A nanobody against ribonuclease VapC

An aspartate on a helix of ribonuclease VapC, from Chloroflexota, is the most distinctive residue of this site: its negative side chain draws both an arginine and a serine from the starting nanobody. All structures and binding effects described here are predicted by computation, and none has been measured.

Target sequence: MKSLLDTDTCVFWLRGSASVRNHLEAVDLESVAVSVVTLAELRYGADCSTCPEDNHQAIDNFVNGITILDTDSEVARSFGEIKARLRKEGKLIEDFDLLIAATAQVHNLCLVTNNVKHFNRIDDLRLENWVTK

Starting nanobody: QVKLEESGGGLVQAGRSLRLSCAASEHTSGVIRMGWFRQAPGKERESVAVISLGRGTTSYADSVKGRFTISRDNAKKTLYLQMNSLKPEDTAVYYCAAWTAFRDEFDSWGQGTQVTVSS

Predicted starting complex, target first:
Amino acid sequence: MKSLLDTDTCVFWLRGSASVRNHLEAVDLESVAVSVVTLAELRYGADCSTCPEDNHQAIDNFVNGITILDTDSEVARSFGEIKARLRKEGKLIEDFDLLIAATAQVHNLCLVTNNVKHFNRIDDLRLENWVTK
Amino acid sequence: QVKLEESGGGLVQAGRSLRLSCAASEHTSGVIRMGWFRQAPGKERESVAVISLGRGTTSYADSVKGRFTISRDNAKKTLYLQMNSLKPEDTAVYYCAAWTAFRDEFDSWGQGTQVTVSS
């Protein structure tokens, strides 16, 4: 397992992004994961949409064959360390993003995000952007 | 965006049948609904039939219920509209449309195919 997709990357894929599809097709699905936090955000987005049932089905189809990583005790410890460091530096980002970053660090994954400016604040976090070239 | 191409339109006598096809290509993995719309001269475009790709649920305009059937072939990525018992008031340009996940409306459209029903 090598890559953790953030929420925005998943939305790009769900909307049919050719760039994200091409990257995902170039790797084995067994090497790709999403955080349960991302899944929660996608489910909320589906429930806010004009066609919740269709969007939930799209999410189900997307995550079929992709590992979903839970927020466990190790992720919680990593979250606290990252958040405390960023607070001291005046560089805080939202808690859901911090949980996703902590998940990537605990599992030694590359975080795939279009929000590189946010996540660059976290040292030792490997980043890729599949949306741009 | 999904690329959509309609075919199967033409001139047909009232009471007869016609089947429209819509080939979908490029970026089709994000599509959650497809549908047929039509626009007669001087009128607004109206929904004819819609199908949910995940659940298979269909809906139809009241004016076509019992006469038209929407269906799809996932292997060929083709949407169909079977039009039976055609009437002159069915005369219109028919459009294929697709709805991408997490969009609020149909967001991709074909060029249209003319259906003309003569008396």
């Amino acid at each position: 397992m090598k890559s953790l997709l953030d929420t925005d990357t998943c939305v790009f894929w769900l909307r049919g992004s050719a760039s994200v599809r091409n990257h995902l097709e170039a790797v084995d699905l067994e090497s790709v994961a999403v955080s349960v936090v991302t899944l929660a955000e996608l489910r909320y987005g589906a429930d806010c949409s004009t066609c919740p049932e269709d969007n939930h089905q799209a999410i189900d189809n997307f995550v079929n064959g992709i590992t979903i990583l839970d927020t466990d005790s190790e992720v919680a410890r990593s979250f606290g360390e990252i958040k405390a460091r960023l607070r001291k530096e005046g560089k805080l980002i939202e808690d859901f993003d911090l949980l996703i970053a902590a998940t990537a660090q605990v599992h030694n994954l590359c975080l795939v995000t279009n929000n590189v400016k946010h996540f660059n604040r976290i040292d030792d976090l490997r980043l890729e952007n599949w949306v741009t070239k | 965006q999904v690329k959509l191409e309609e075919s199967g339109g033409g001139l047909v006598q009232a009471g007869r049948s016609l089947r429209l096809s819509c080939a979908a290509s490029e970026h089709t993995s994000g599509v959650i609904r497809m549908g047929w719309f039509r626009q007669a001269p001087g009128k607004e475009r109206e929904s004819v039939a819609v199908i949910s790709l995940g659940r298979g649920t269909t809906s139809y305009a009241d004016s076509v219920k019992g006469r038209f059937t929407i269906s799809r072939d996932n292997a060929k990525k083709t949407l169909y509209l079977q039009m039976n018992s055609l009437k002159p008031e069915d005369t219109a340009v028919y459009y294929c449309a697709a709805w991408t996940a997490f969009r609020d409306e149909f967001d991709s459209w074909g060029q249209g195919t003319q259906v003309t029903v003569s008396s």

Numbering runs sequentially along each chain rather than following an antibody scheme. That aspartate is target D54, approached by the nanobody's CDR1 and CDR2 loops, while CDR3 sets F102 among target L14, G45, A46, N55 and I59. Each variant is made from, and compared with, the best design so far, called the parent. Substitutions are always in the binder.

1. I32N replaces a CDR1 isoleucine that packs against target D54. The variant is far less likely to bind, by the model, and is dropped. No reliable complex emerges, so there are no new contacts to read. Asparagine may be too polar to replace the isoleucine's packing, whether against the target or within the loop.

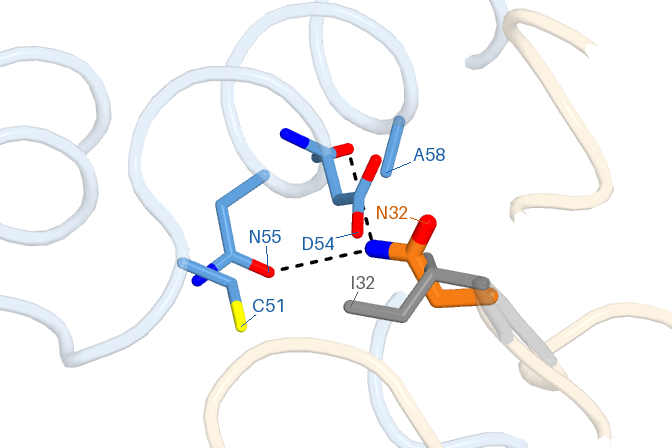
I32N is shown near target C51, D54, N55 and A58, with the old side chain gray, the new one orange and target residues blue. Each close-up shows one of several predicted models, with close polar atoms joined by dashes; the discussion ignores those that don't recur across predictions.

2. W99Q exchanges a CDR3 tryptophan that rests on target C51. Predicted affinity rises, and this variant becomes the parent. Q99 only grazes target T50 and C51, while binder R33 loses its salt bridge to target D54 and binder T100 leaves target R15. These losses do not explain a gain; perhaps the bulky ring is awkward to accommodate.

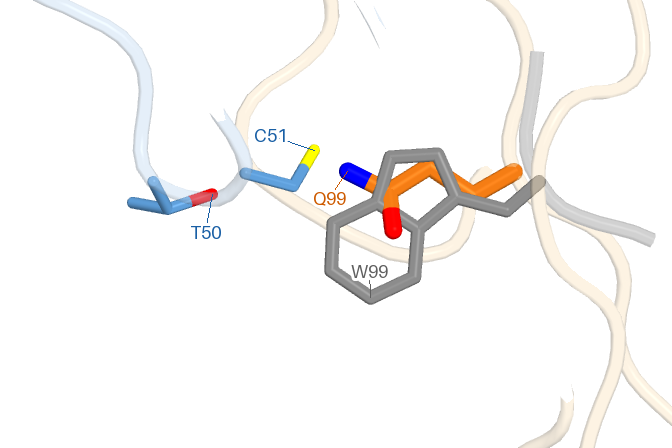
W99Q is shown with target T50 and C51.

3. S52K alters the CDR2 serine that hydrogen-bonds to target D54. Computed binding goes down sharply, so S52 stays. The model cannot place the variant with confidence. Although lysine complements an aspartate in charge, it is probably too long for a spot that suits a short hydroxyl.

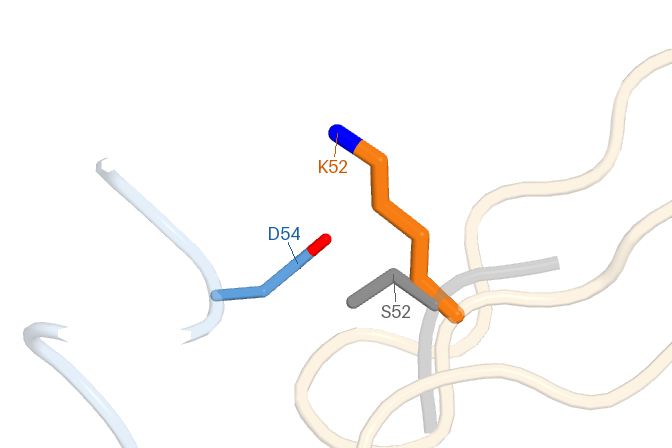
S52K is shown with target D54.

4. Q99T changes the glutamine that brushes target T50 and C51. The substitution is expected to reduce affinity, and the parent stands. T99 makes no lasting target contact. Binder T100 regains target R15, and binder D104 hydrogen-bonds to target T50 through its side chain in place of its backbone. Threonine branches close to the main chain and may disturb the shape of CDR3.

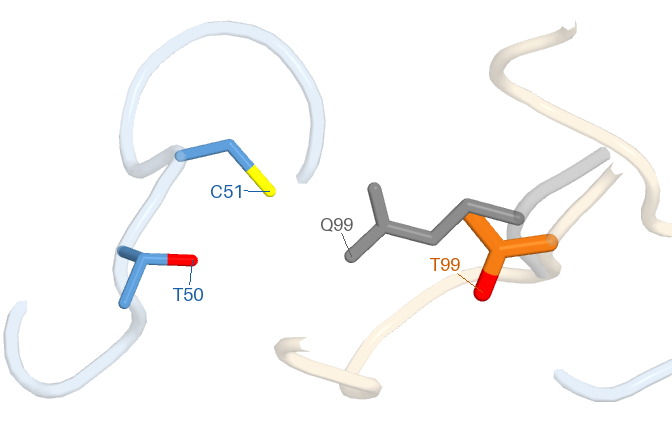
Q99T is shown with target T50 and C51.

5. R33L+R55K changes CDR1 R33, which packs on target D54, and CDR2 R55, which lies against target E53 and salt-bridges to D54. Predicted affinity falls, and both arginines are kept. L33 scarcely reaches D54, K55 pairs with E53 instead, and binder D104 loses its backbone hydrogen bond to target T50. Poorer coverage of D54 is a plausible cause, though the two effects cannot be separated here.

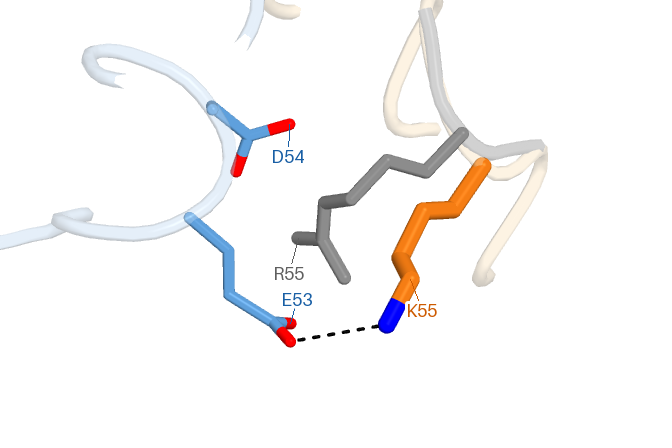
R55K is shown with target E53 and D54.

6. D104H replaces a CDR3 aspartate that packs and hydrogen-bonds against target T50, with the backbones of both residues involved. By the model, this variant is less likely to bind, and it is set aside. H104 makes only glancing contact with T50, although binder A101 gains a backbone hydrogen bond to target R15. The ring seems unable to reproduce the aspartate's close polar fit.

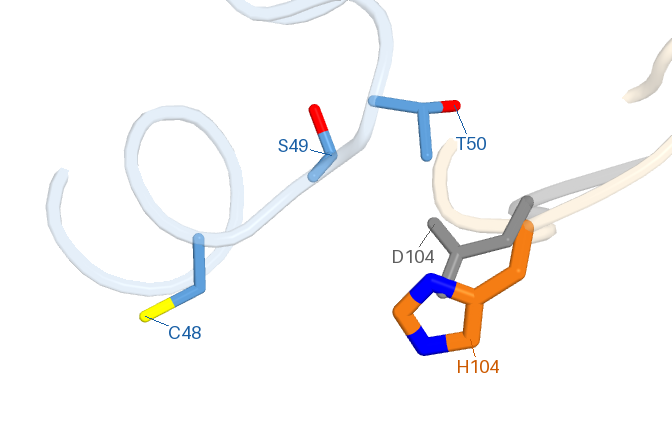
D104H is shown with target C48, S49 and T50.

7. G54L+D107N changes binder positions in CDR2 and CDR3, neither of which has a steady target contact. Computed binding goes up, and both substitutions pass into the new parent. L54 packs on target Q57 and A58, binder T100 returns to target R15, and N107 still has no steady partner. The added nonpolar contact is an attractive explanation, but removing the charge at 107 could also contribute.

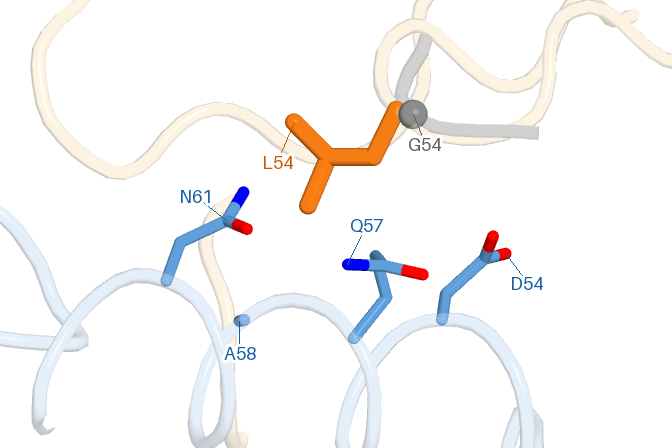
G54L is shown with target D54, Q57, A58 and N61.

8. Q99W+A101S+F102L reworks CDR3. In the parent, Q99 skims target T50 and C51, A101 rests on target L14, and F102 packs among target L14, L42, G45, A46, N55 and I59 while its backbone hydrogen-bonds to R15 and N55. Predicted affinity falls steeply, and the parent is retained. No dependable binding geometry is found. Leucine may underfill the phenylalanine's pocket, but the restored tryptophan or the polar serine could share the blame.

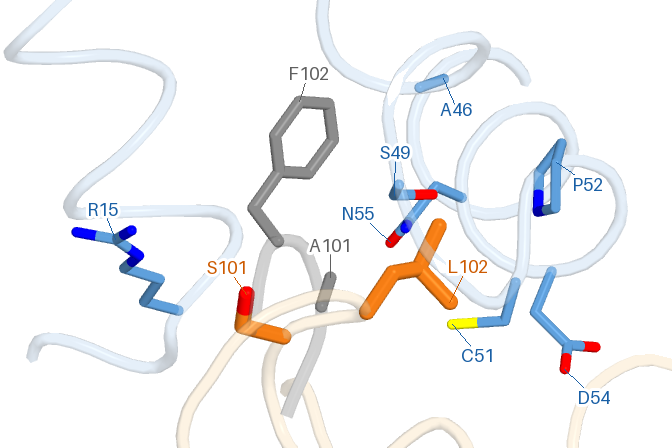
F102L and A101S, laid onto the parent's pose, are shown with target R15, A46, C51 and N55.

9. L54Y puts a tyrosine where the binder's leucine packs on target Q57 and A58. This is expected to reduce affinity, so leucine remains. Y54 keeps both contacts and adds a hydrogen bond to target N61, and CDR3 gains hydrogen bonds to the backbone of target L14 and R15. However, binder S29 trades packing on target R21 for W13, binder R33 stops packing on target D54, and binder D104 loses its backbone bond to target T50. The local gain apparently comes at a cost elsewhere.

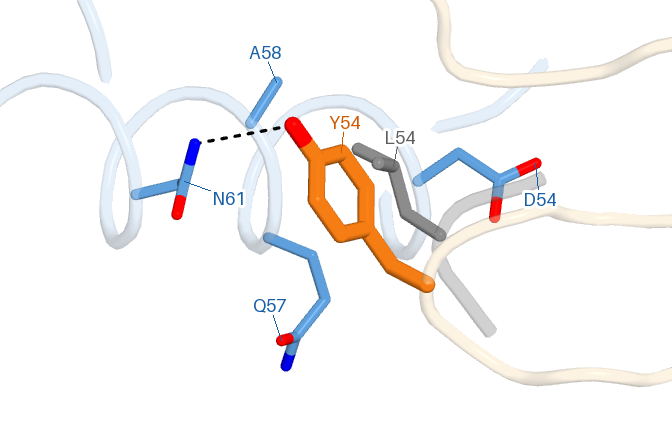
L54Y is shown with target D54, Q57, A58 and N61.

10. L54S swaps the same leucine, on target Q57 and A58, for a small polar residue. Computed binding goes down, leaving the parent in place. S54 hydrogen-bonds to target D54 and touches Q57 but gives up A58. Binder S29, R33 and D104 lose the same contacts as with tyrosine, and CDR3 gains the same bonds. Since a larger and a smaller residue behave alike, leucine may help set how the whole nanobody sits.

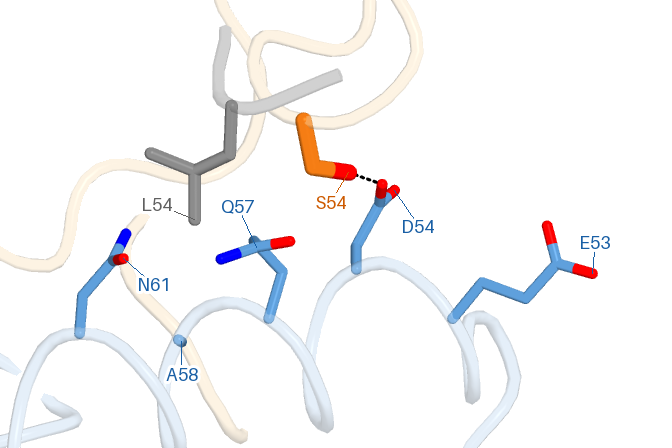
L54S is shown with target E53, D54, Q57 and A58.

11. R33L, this time alone, removes the CDR1 arginine lying against target D54. The model makes this variant much less likely to bind, and R33 is kept. L33 hardly meets D54, the nanobody shifts on the target, and binder D104 loses its backbone bond to target T50. Arginine's reach and charge probably help hold the orientation. The loss is larger than in variant 5, but the parents differ, so this does not show that R55K compensates.

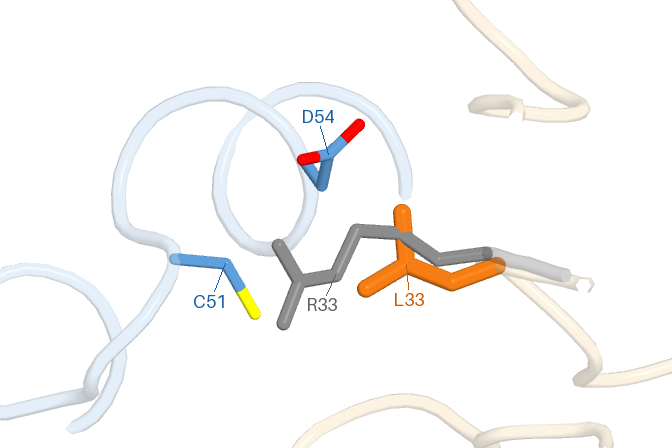
R33L is shown with target C51 and D54.

12. L54F offers a nonpolar ring in place of the leucine on target Q57 and A58. Predicted affinity falls, and the parent is unchanged. F54 touches the same residues, and CDR3 gains the bonds seen with tyrosine. Yet binder S29 again stops packing on target R21, and target D54 loses both the packing of binder R33 and its salt bridge with binder R55. Leucine's shape, beyond its hydrophobicity, seems to matter.

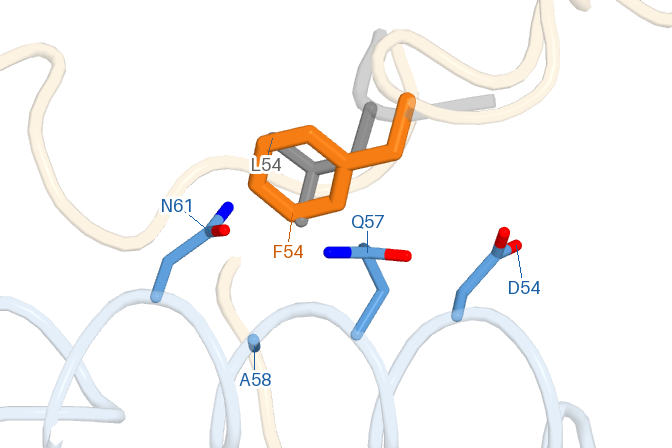
L54F is shown with target D54, Q57, A58 and N61.

13. S29A+R55G+F102I touches every CDR. In the parent, S29 packs on and hydrogen-bonds to target R21, R55 contacts target E53 and salt-bridges to D54, and F102 fills the pocket around target L14 and I59. The combination is expected to reduce affinity greatly and is discarded. The model settles on no trustworthy complex. A hydroxyl, a positive charge and an aromatic ring vanish together, so no single cause can be assigned.

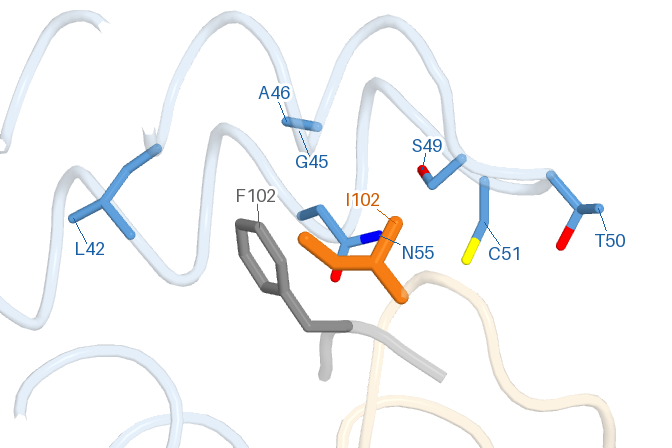
F102I, laid onto the parent's pose, is shown with target L42, G45, A46 and N55.

14. D104N turns the aspartate that packs and hydrogen-bonds against target T50 into its amide. Predicted affinity is essentially unchanged, and D104 stays. N104 preserves the packing and the hydrogen bonds. Taken with the histidine result, this suggests that compact shape and hydrogen bonding matter more here than negative charge.

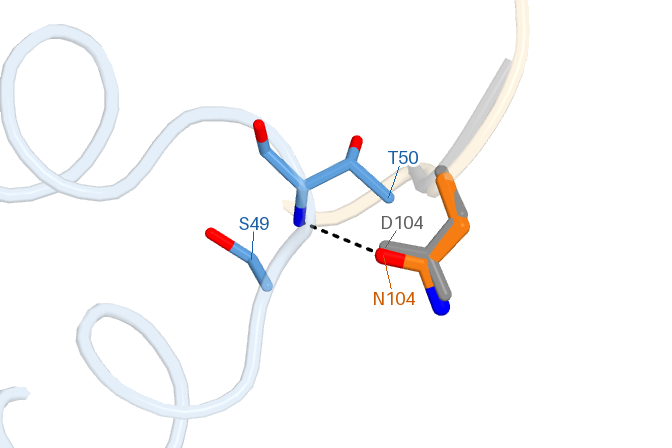
D104N is shown with target S49 and T50.

15. S29Y+Q99L+T100V replaces S29, hydrogen-bonded to target R21, along with Q99, lightly touching target T50 and C51, and T100, resting on target R15. The variant is more likely to bind, by the model, and becomes the parent. Y29 gives up the hydrogen bond but spreads over target G16, A18 and R21. L99 just grazes C51, V100 keeps the R15 contact, and binder R33 recovers its salt bridge to target D54. Broader packing and the restored charge pair may both help, but no substitution can be credited alone.

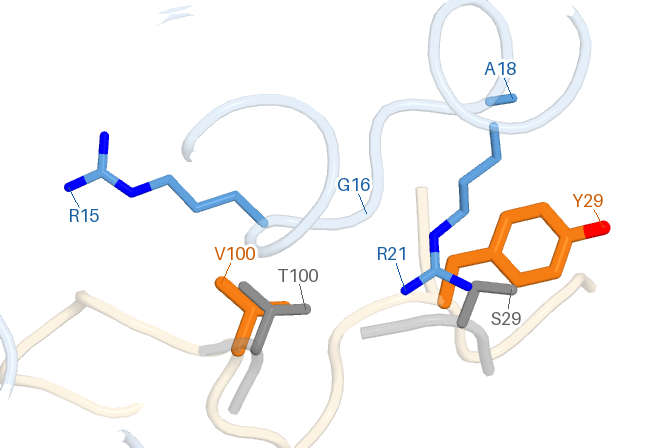
S29Y and T100V are shown with target R15, G16, A18 and R21.

16. R33E+L54H+F102E changes R33, salt-bridged to target D54, together with L54, packed on target Q57 and A58, and F102, seated in its pocket. Computed binding drops a long way, and the parent is kept. No credible placement results. E33 would face a like charge and E102 would bring a carboxylate into a largely nonpolar pocket; either could be costly, as could losing the leucine.

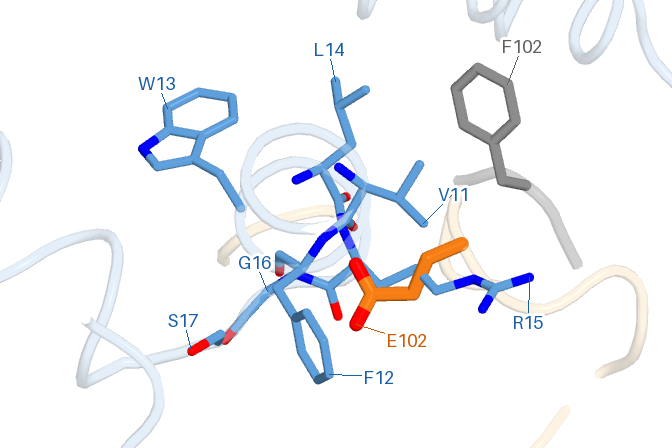
F102E, laid onto the parent's pose, is shown with target W13, L14, R15 and G16.

The best design is variant 15, which differs from the start by S29Y+G54L+W99L+T100V+D107N. Its interface is modelled with confidence, and it is predicted to be far more likely to bind than the starting nanobody.

Final sequence: QVKLEESGGGLVQAGRSLRLSCAASEHTYGVIRMGWFRQAPGKERESVAVISLLRGTTSYADSVKGRFTISRDNAKKTLYLQMNSLKPEDTAVYYCAALVAFRDEFNSWGQGTQVTVSS

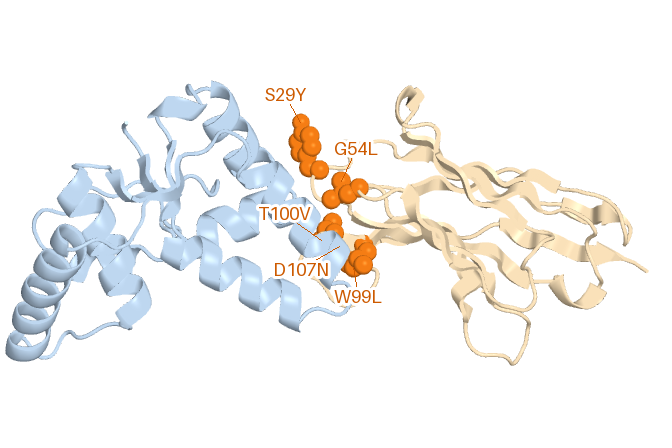
The final complex is shown with the target pale blue, the binder pale orange and the side chains that differ from the start as orange spheres.

The predictions favor a binder that surrounds target D54 with nonpolar packing from I32, a short hydrogen-bonding side chain at 52, and arginines at 33 and 55, the latter also pairing with target E53. In CDR3 they favor keeping phenylalanine at 102, in the pocket of target L14, G45, A46, N55 and I59, although that position is only ever changed alongside others. Binder 104 suits aspartate or asparagine against target T50.

Around this core, the model prefers leucine at binder 54, over target Q57 and A58. Tyrosine at 29, leucine at 99 and valine at 100 are favored as a set. The predictions argue against asparagine at 32, lysine at 52, leucine at 33, histidine at 104, tryptophan or threonine at 99, and serine or an aromatic ring at 54. They also caution against a new hydrogen bond that comes with lost packing on target D54.